Mutations in a minibinder directed at a Corallococcus PqqD family protein

The site on this PqqD family protein from Corallococcus poses a mixed chemical problem. Its helices and strands present aliphatic and aromatic side chains among charged groups and exposed backbone, so a binder must cover nonpolar surface while replacing the hydrogen bonds that polar groups make with water.

Target sequence: MNRIPTPSCFRQESPGAAPSEGDVLNLPRATSGVIVQQQDEAFFLLDTEGGEVFRVNETAARIFELCQGDTSLEGAVATLALRLGAAGQEEAIRADVQRTVTQFQELGLCEPSRPV

Starting minibinder, 89 residues: SRYEEFKRRMEEIVDLFQNGKISNKEFQSRALKLMEEFQPIQPLPPPEISKPSKEELKEVFKQNEIYKNIPKDPKLKKEYRKALKEYFQ

Here is the predicted structure of the unmutated complex.
């Protein structure tokens, strides 16, 4: 009998296999030359090489600060929950971190996860 | 799950206290820290990324243009300075 027909699934169960994001993925490293600046309650990410500026709120800014290439997704979620007073919201924070980091990568503010 | 993890860690702390392996003071400290870790104080605002207003952009460029954020690539440097003049006029 067939096991579930996982689609072209190359997923074999290996250590950290299900590309558990906690095992194989740290948050990407911020692109060189991106500066964080705060003005009043707003934050800005300055892409000095691209000459572009992005407005972010505090939550996004704190996520960006964790994009140093050495912080796991789970570590970032725990840090944000604790430091921002959002304990018990880790699943929502996790989703927000993943989405926001993808946005940073699409905007060129963080290095891509895949070799290019 | 999150609740199962909280329950597991709290039970470990309680067991240590009941077996005399940690003092009452240490038990209270660890339990309080765990409850703070797992109890939200307030909702975290969702992350937001947007484009600055023109006024915000002028202020950002003003604070940064002069001294450290001039692009090193000559082509980008020219466009950066052009954009800066436009925003400060």
């Amino acid at each position: 009998m067939n096991r579930i027909p996982t689609p072209s699934c190359f997923r074999q169960e290996s250590p950290g296999a299900a590309p558990s994001e906690g095992d194989v993925l740290n948050l990407p490293r911020a692109t060189s030359g991106v500066i964080v600046q705060q003005q009043d309650e707003a934050f800005f990410l300055l892409d000095t090489e691209g000459g572009e500026v992005f407005r972010v709120n505090e939550t996004a800014a704190r996520i960006f600060e964790l994009c140093q290439g050495d912080t796991s997704l789970e570590g970032a979620v725990a840090t944000l929950a604790l430091r921002l007073g959002a304990a018990g919201q880790e699943e929502a924070i996790r989703a927000d971190v993943q989405r926001t980091v993808t946005q940073f990568q699409e905007l060129g503010l963080c290095e891509p996860s895949r070799p290019v | 799950s999150r609740y199962e993890e909280f329950k597991r860690r709290m039970e470990e702390i309680v067991d240590l206290f009941q077996n005399g392996k940690i003092s009452n003071k240490e038990f209270q400290s660890r339990a309080l820290k765990l409850m703070e870790e797992f109890q939200p104080i307030q909702p975290l605002p969702p992350p937001e990324i947007s484009k600055p207003s023109k006024e915000e952009l002028k202020e950002v460029f003003k604070q940064n243009e002069i001294y450290k954020n001039i692009p090193k690539d000559p082509k980008l440097k020219k466009e950066y300075r052009k954009a800066l003049k436009e925003y400060f006029q």

All structures and outcomes here come from computed predictions of the interface, not from measured affinities.

In the starting model, the binder loop spanning I41 to P52 runs across the target, and the third helix lies against the target's strands. Each candidate is made from, and compared with, the best design so far, called the reference. Mutated positions always belong to the binder.

1. The variant with I to K at position 41 and P to H at position 71, modelled with the target, is seemingly no different as a binder. Loop residue I41 rests on target G85, and P71 in the third helix grazes target T48; neither replacement holds a steady contact. The pose shifts, bringing binder M35 onto target P5 and binder P40 onto target G85, which may compensate. The reference stands.

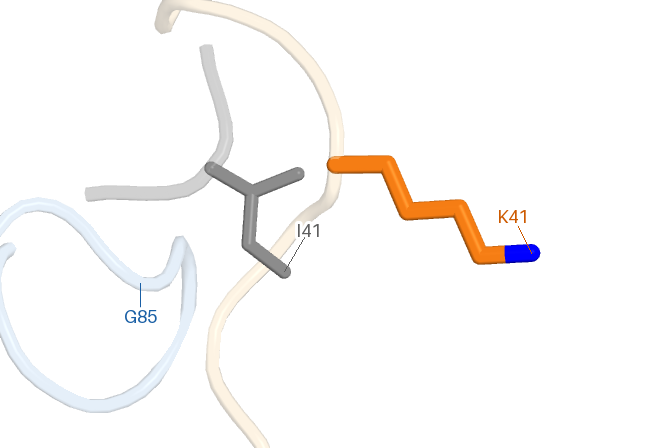
I to K at position 41 near target G85, with the old side chain gray, the new one orange and the target blue. The close-ups each come from a single predicted structure, whose polar contacts are dashed; the text counts only contacts that most of the models share.

2. For F to Y at position 38 with P to S at position 40, predicted binding is steady. Neither aromatic residue at 38, in the second helix, engages the target, and serine in the loop gives up only a marginal contact with target G85. Neither mutation is kept.

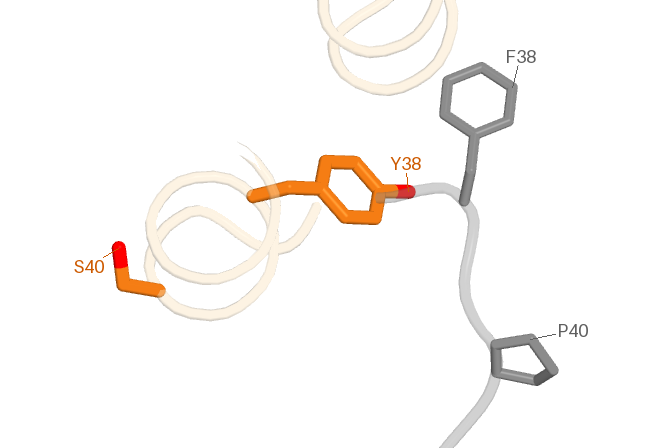
F to Y at position 38 and P to S at position 40, with the old binder overlaid on the new pose.

3. With Q to R at position 42, binding is expected to hold steady. In the loop, Q42 uses its backbone to hydrogen-bond with target Q89 and the backbone of target G85. R42 only brushes them in a shifted pose, which suggests that these bonds are dispensable. The reference is unchanged.

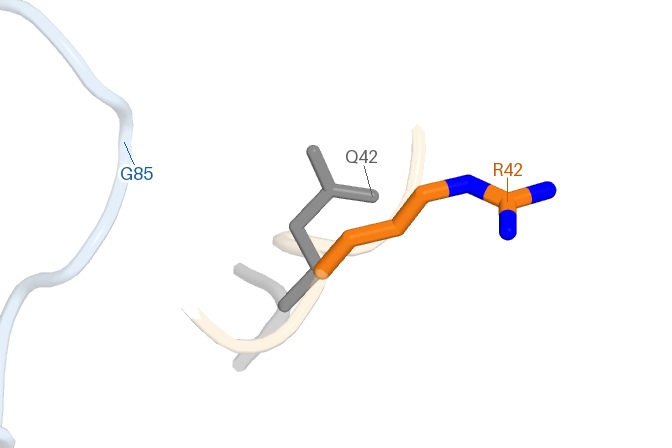
Q to R at position 42, with target G85.

4. After E to L at position 36, modelled binding remains comparable. This second-helix position has no lasting target contact with either residue, so exchanging a carboxylate for a hydrocarbon probably matters little in this pose. The mutation is set aside.

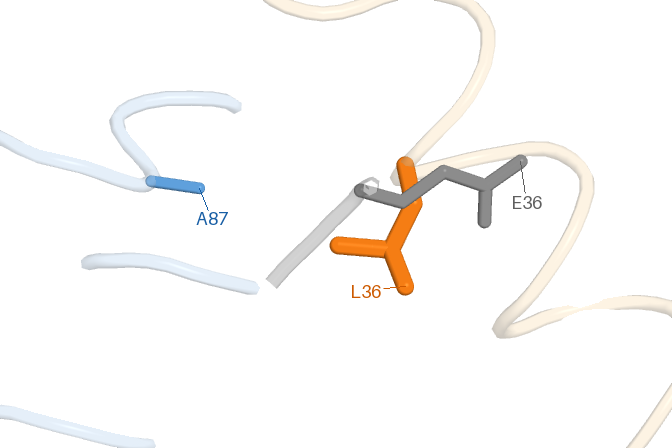
E to L at position 36, with target A87.

5. The P to D mutation at position 52 is predicted to lower affinity. The loop proline nestles against target F44, V53, F54 and R55, whereas the aspartate variant cannot be placed reliably on the target. A rigid, nonpolar ring plausibly suits this largely hydrophobic patch better than a charge that is costly to bury. Proline stays.

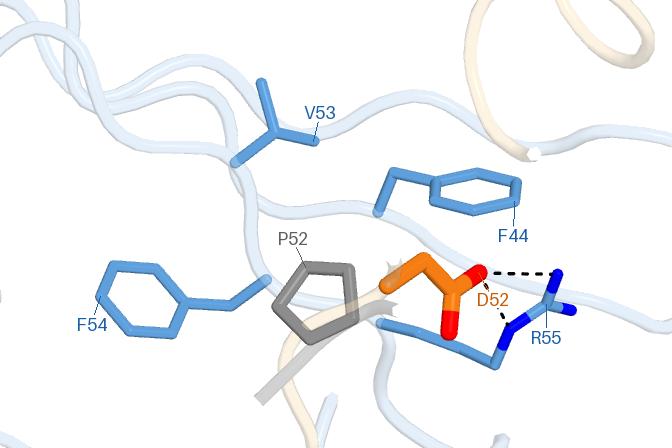
P to D at position 52, with target F44, V53, F54 and R55.

6. Per the model, M to Q at position 35 probably enhances recognition of the target. M35 in the second helix has no stable contact, but glutamine hydrogen-bonds to the backbone of target A81 and lies against target A87. Its amide supplies a donor that methionine lacks, which may explain the gain. Elsewhere, binder E11 forms a salt bridge with target R83, although binder E4 approaches the like charge of target E41. This candidate becomes the reference.

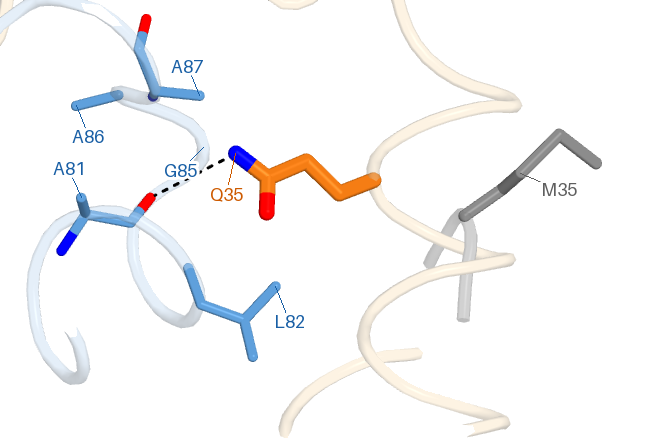
M to Q at position 35 near target A81 and A87, with the old binder overlaid on the new pose.

7. The variant with E to K at position 11 and L to F at position 44 is, as modelled, seemingly a weaker binder. Charge reversal in the first helix removes the salt bridge to target R83. In the loop, F44 keeps leucine's packing against target T59, L84, A86 and I93 but loses the backbone hydrogen bond to target Q89. Either mutation could be responsible, and both are dropped.

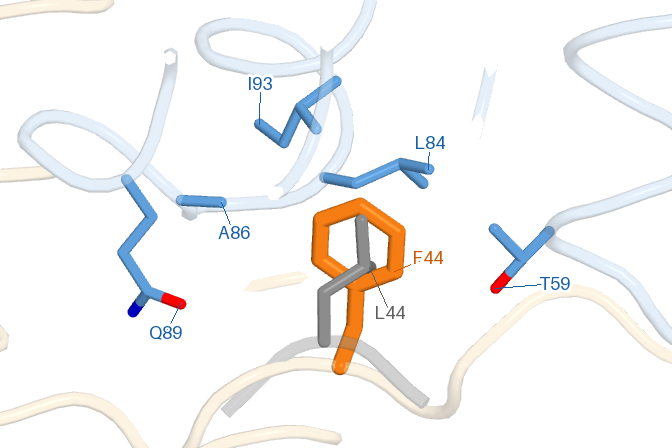
L to F at position 44, with target T59, L84, A86, Q89 and I93.

8. For N to W at position 64, computed binding is steady. This third-helix position trades a hydrogen bond to target Q37 for packing against target I35, L46 and T48, and binder Q63 also loses its bond to that glutamine. Added nonpolar contact may offset the polar losses. The reference keeps asparagine.

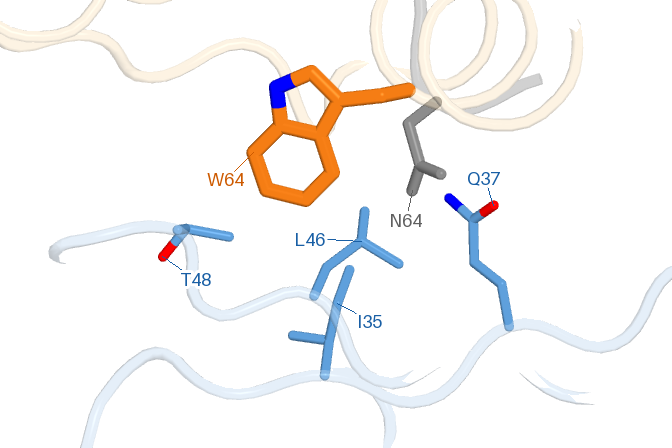
N to W at position 64, with target I35, Q37, L46 and T48.

9. The prediction for P to R at position 40 is that binding holds steady. Where the loop proline skims target G85, arginine hydrogen-bonds to the backbone of target L84 and meets target A86. Binder Y3 gains a hydrogen bond to target E58, while binder Q63 loses one to target Q37. The exchange brings no evident advantage and is not kept.

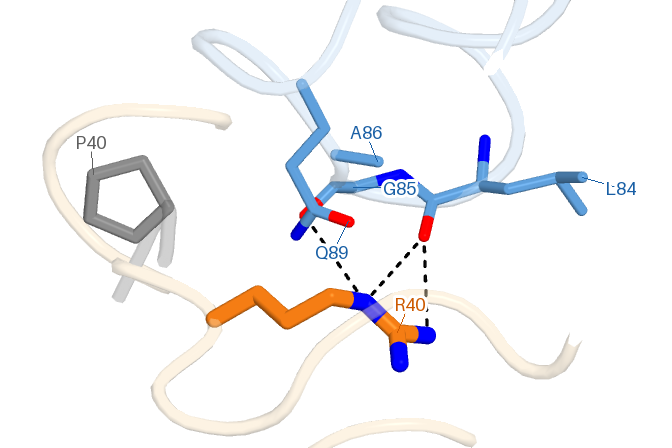
P to R at position 40, with target L84, G85, A86 and Q89.

10. After P to L at position 43, predicted binding remains comparable. Both residues scarcely reach target Q89, so this loop position appears to need neither proline's rigidity nor leucine's bulk. The reference stands.

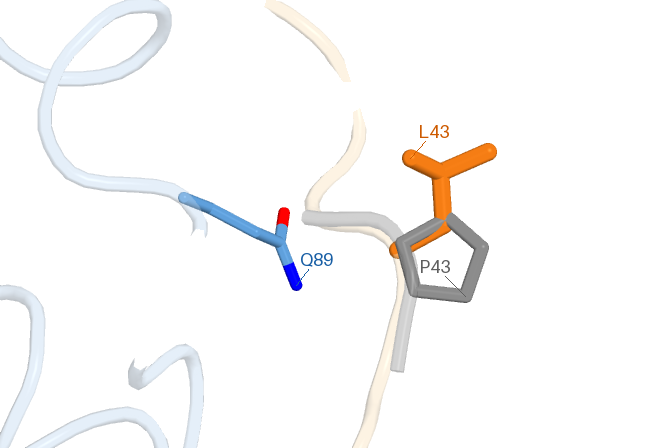
P to L at position 43, with target Q89.

11. The L to R mutation at position 57 is computed to preserve affinity. Leucine in the third helix lies on target V53; arginine instead hydrogen-bonds to the backbone of target G51. Binder V60 now covers target V53, and binder F61 and N64 meet target L46, perhaps making up for the lost packing. Arginine is not carried forward.

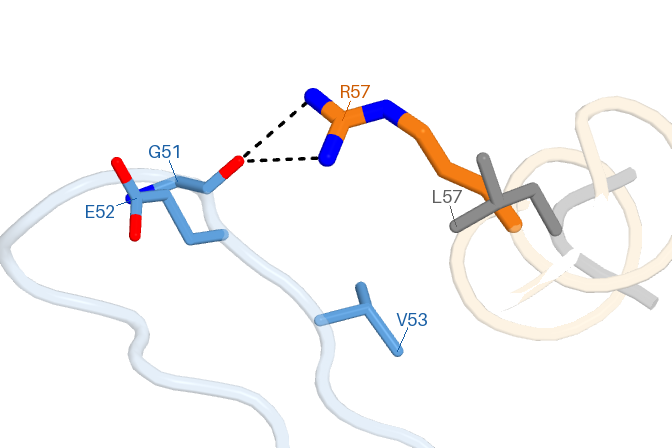
L to R at position 57, with target G51, E52 and V53.

12. Per the model, L to F at position 57 probably leaves recognition intact. Phenylalanine sits against target V53 as leucine does, and the larger ring finds no additional partner. Together with the arginine result, this suggests a tolerant position. Leucine stays.

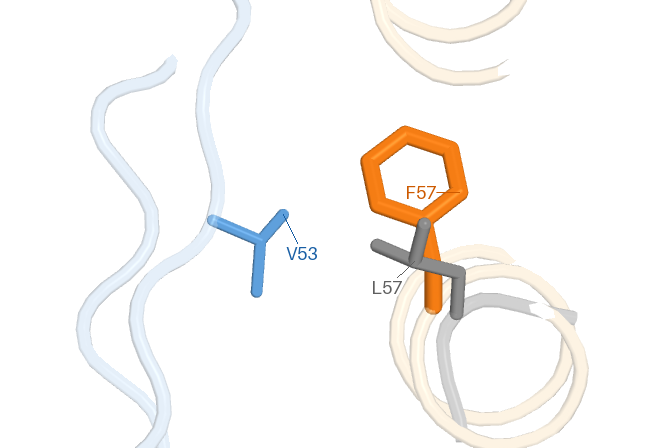
L to F at position 57, with target V53.

13. The variant with L to F at position 32 and S to Y at position 50, modelled in the complex, appears to bind more weakly. In the second helix, F32 loses leucine's contact with target L82. In the loop, Y50 retains the backbone pairing with target R55 and adds packing against it, but binder I49 loses target L107, and binder P52 and E56 lose target F44. The bulky tyrosine may disturb its neighbours, although the two mutations' effects cannot be separated. Neither is kept.

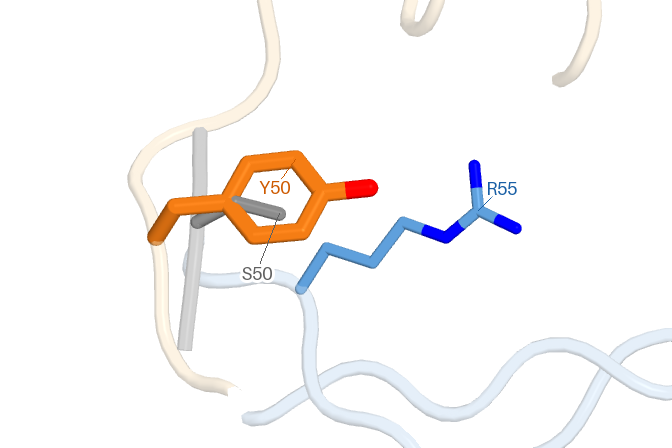
S to Y at position 50, with target R55.

14. For Q to K at position 28, expected binding is steady. Glutamine in the second helix grazes target C9, whereas lysine forms a salt bridge with target E13. Such ion pairs often do little more than repay the cost of shedding water, which may apply here. The reference is unchanged.

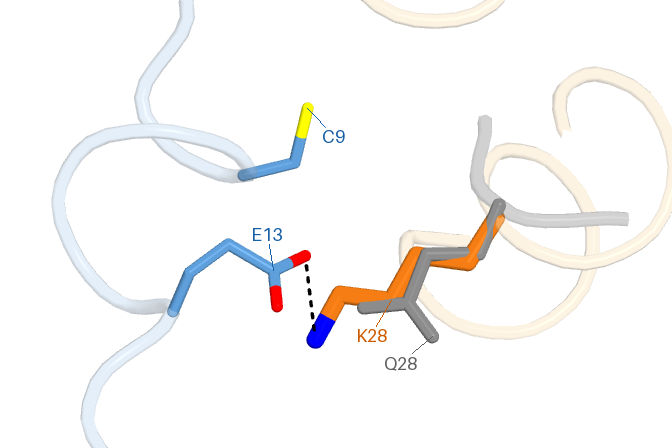
Q to K at position 28 near target C9 and E13, with the old binder overlaid on the new pose.

15. With Y to F at position 87, modelled binding holds steady. Neither residue maintains a target contact from this fourth-helix position, so the missing hydroxyl presumably costs the interface nothing. The mutation is set aside.

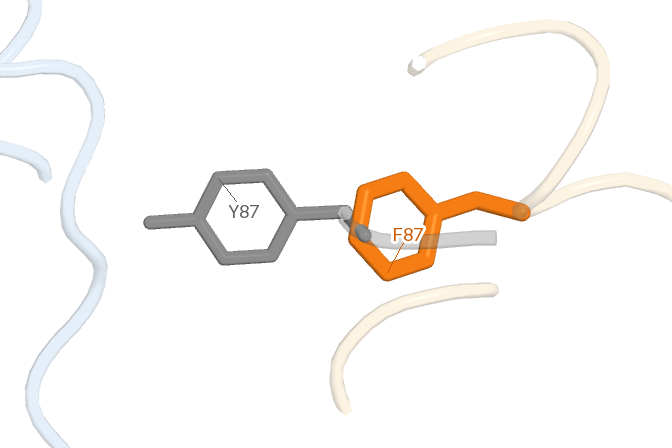
Y to F at position 87, with the old binder overlaid on the new pose.

16. After Q to L at position 18 and F to K at position 61, predicted binding improves greatly. In the first helix, L18 loses glutamine's faint contact with target I4. In the third, K61 only brushes target G51 and V53, where phenylalanine packs against the valine. These local changes do not explain the gain, but the pose also shifts: binder K25 and Q28 settle on target I35, and binder L32 on target F43. The first helix loses its like-charge approach to target E41, along with packing on target G85 and a salt bridge to target E58. The new seating of the second helix may underlie the improvement, which cannot be assigned to either mutation alone. Both enter the reference.

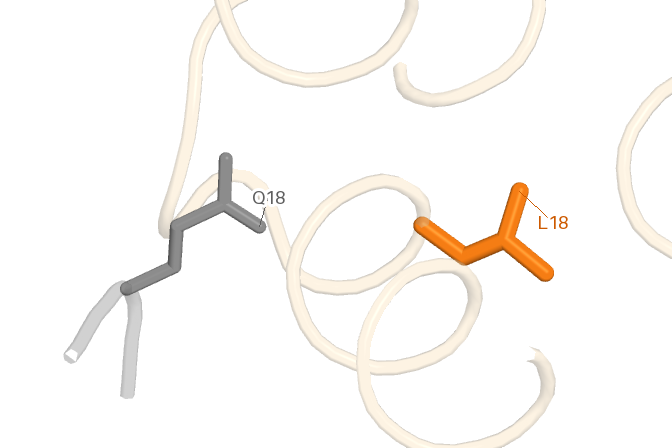
Q to L at position 18, with the old binder overlaid on the new pose.

17. The Q to N mutation at position 39 is predicted to lower affinity. In the new reference, loop residue Q39 hydrogen-bonds to target R62. Asparagine makes only glancing contacts with target F10, E58, R62 and R83. It has the same amide on a chain one methylene shorter, so insufficient reach is a likely cause. Glutamine stays.

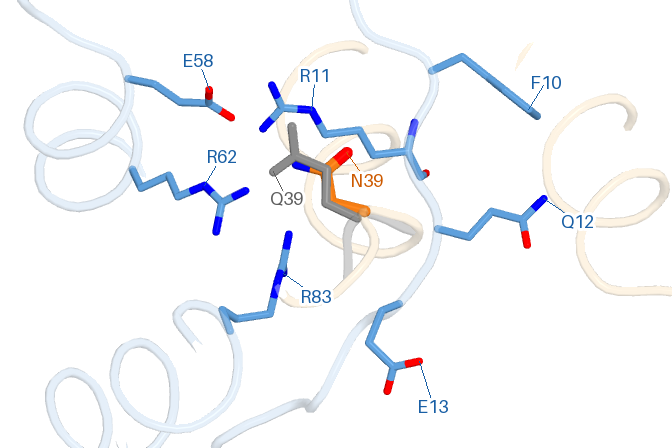
Q to N at position 39 near target F10, E58, R62 and R83, with the old binder overlaid on the new pose.

18. Per the model, P to Y at position 47 probably impairs recognition severely. The loop proline fits among target helix residues T59, A60, I63, D96 and T100. In a shifted pose, tyrosine reaches target R99 and hydrogen-bonds to target Q103, but loses target T59, I63 and D96. The pocket seems to suit a compact ring, and proline's restraint on the backbone may also matter. The mutation is dropped.

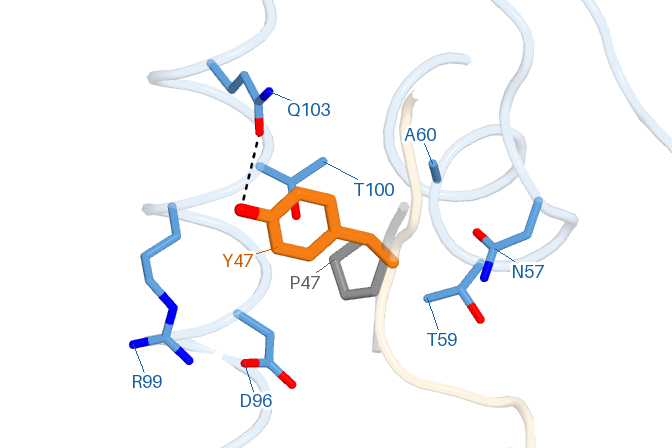
P to Y at position 47, with target T59, A60, D96, R99, T100 and Q103.

19. The variant with Q to R at position 42, modelled on the current reference, is seemingly a stronger binder. Q42 now only skims target R83 and L84, whereas arginine forms a salt bridge with target E58, apparently outweighing the nearby positive charge of target R62. Binder K25 also gains contact with target V34. The same mutation is neutral in candidate 3, so its value probably depends on the altered pose. This candidate becomes the reference.

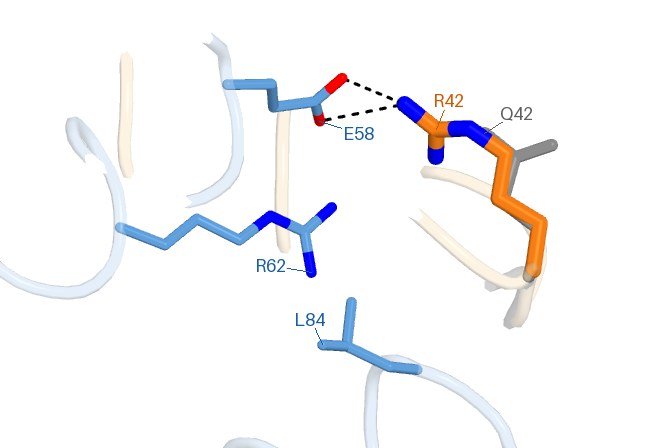
Q to R at position 42 near target E58, R62 and L84, with the old binder overlaid on the new pose.

The best design overall is candidate 19, which carries Q to L at position 18, M to Q at position 35, Q to R at position 42 and F to K at position 61. Its interface is modelled with confidence, and its predicted binding is far better than that of the starting design.

Final sequence: SRYEEFKRRMEEIVDLFLNGKISNKEFQSRALKLQEEFQPIRPLPPPEISKPSKEELKEVKKQNEIYKNIPKDPKLKKEYRKALKEYFQ

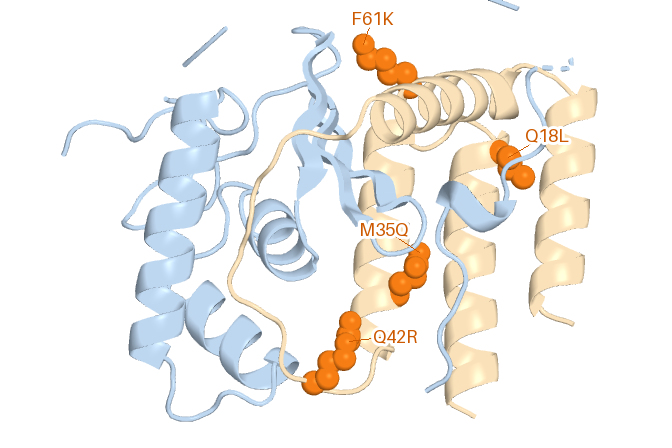
The final complex, with the target pale blue, the binder pale orange and side chains that differ from the start as orange spheres.

The predictions favor a binder built around an extended loop with compact, nonpolar anchors. Binder P47 fits between the target's helices and P52 lies on its strands, while binder L44 covers target T59 and L84, and binder I49 covers target V56, F104 and L107. The backbones of binder E48 and S50 pair with those of target N57 and R55. Near the start of the loop, long polar side chains are preferred: glutamine at 39 and, in the final pose, arginine at 42 opposite target E58.

Two binder helices flank this loop. In the favored pose, K25, Q28 and L32 of the second helix lay their side chains across target V34, I35, V36 and F43. Glutamine at 35 helps in the earlier pose but is not part of the final interface. The third helix covers target F44, L46 and V53, pairs binder E56 with target R55, and tolerates different side chains at 57 and 64, at least before the pose changes.

The predictions disfavor aspartate at 52, a large aromatic residue at 47 and a shorter amide at 39. Aromatic residues at 32, 44 and 50, and lysine at 11, warrant caution, though each is tested only alongside another mutation. An added hydrogen bond or salt bridge at the periphery often brings no computed gain, so the favored course is to preserve the loop's anchors and choose polar side chains for the pose the binder is predicted to adopt.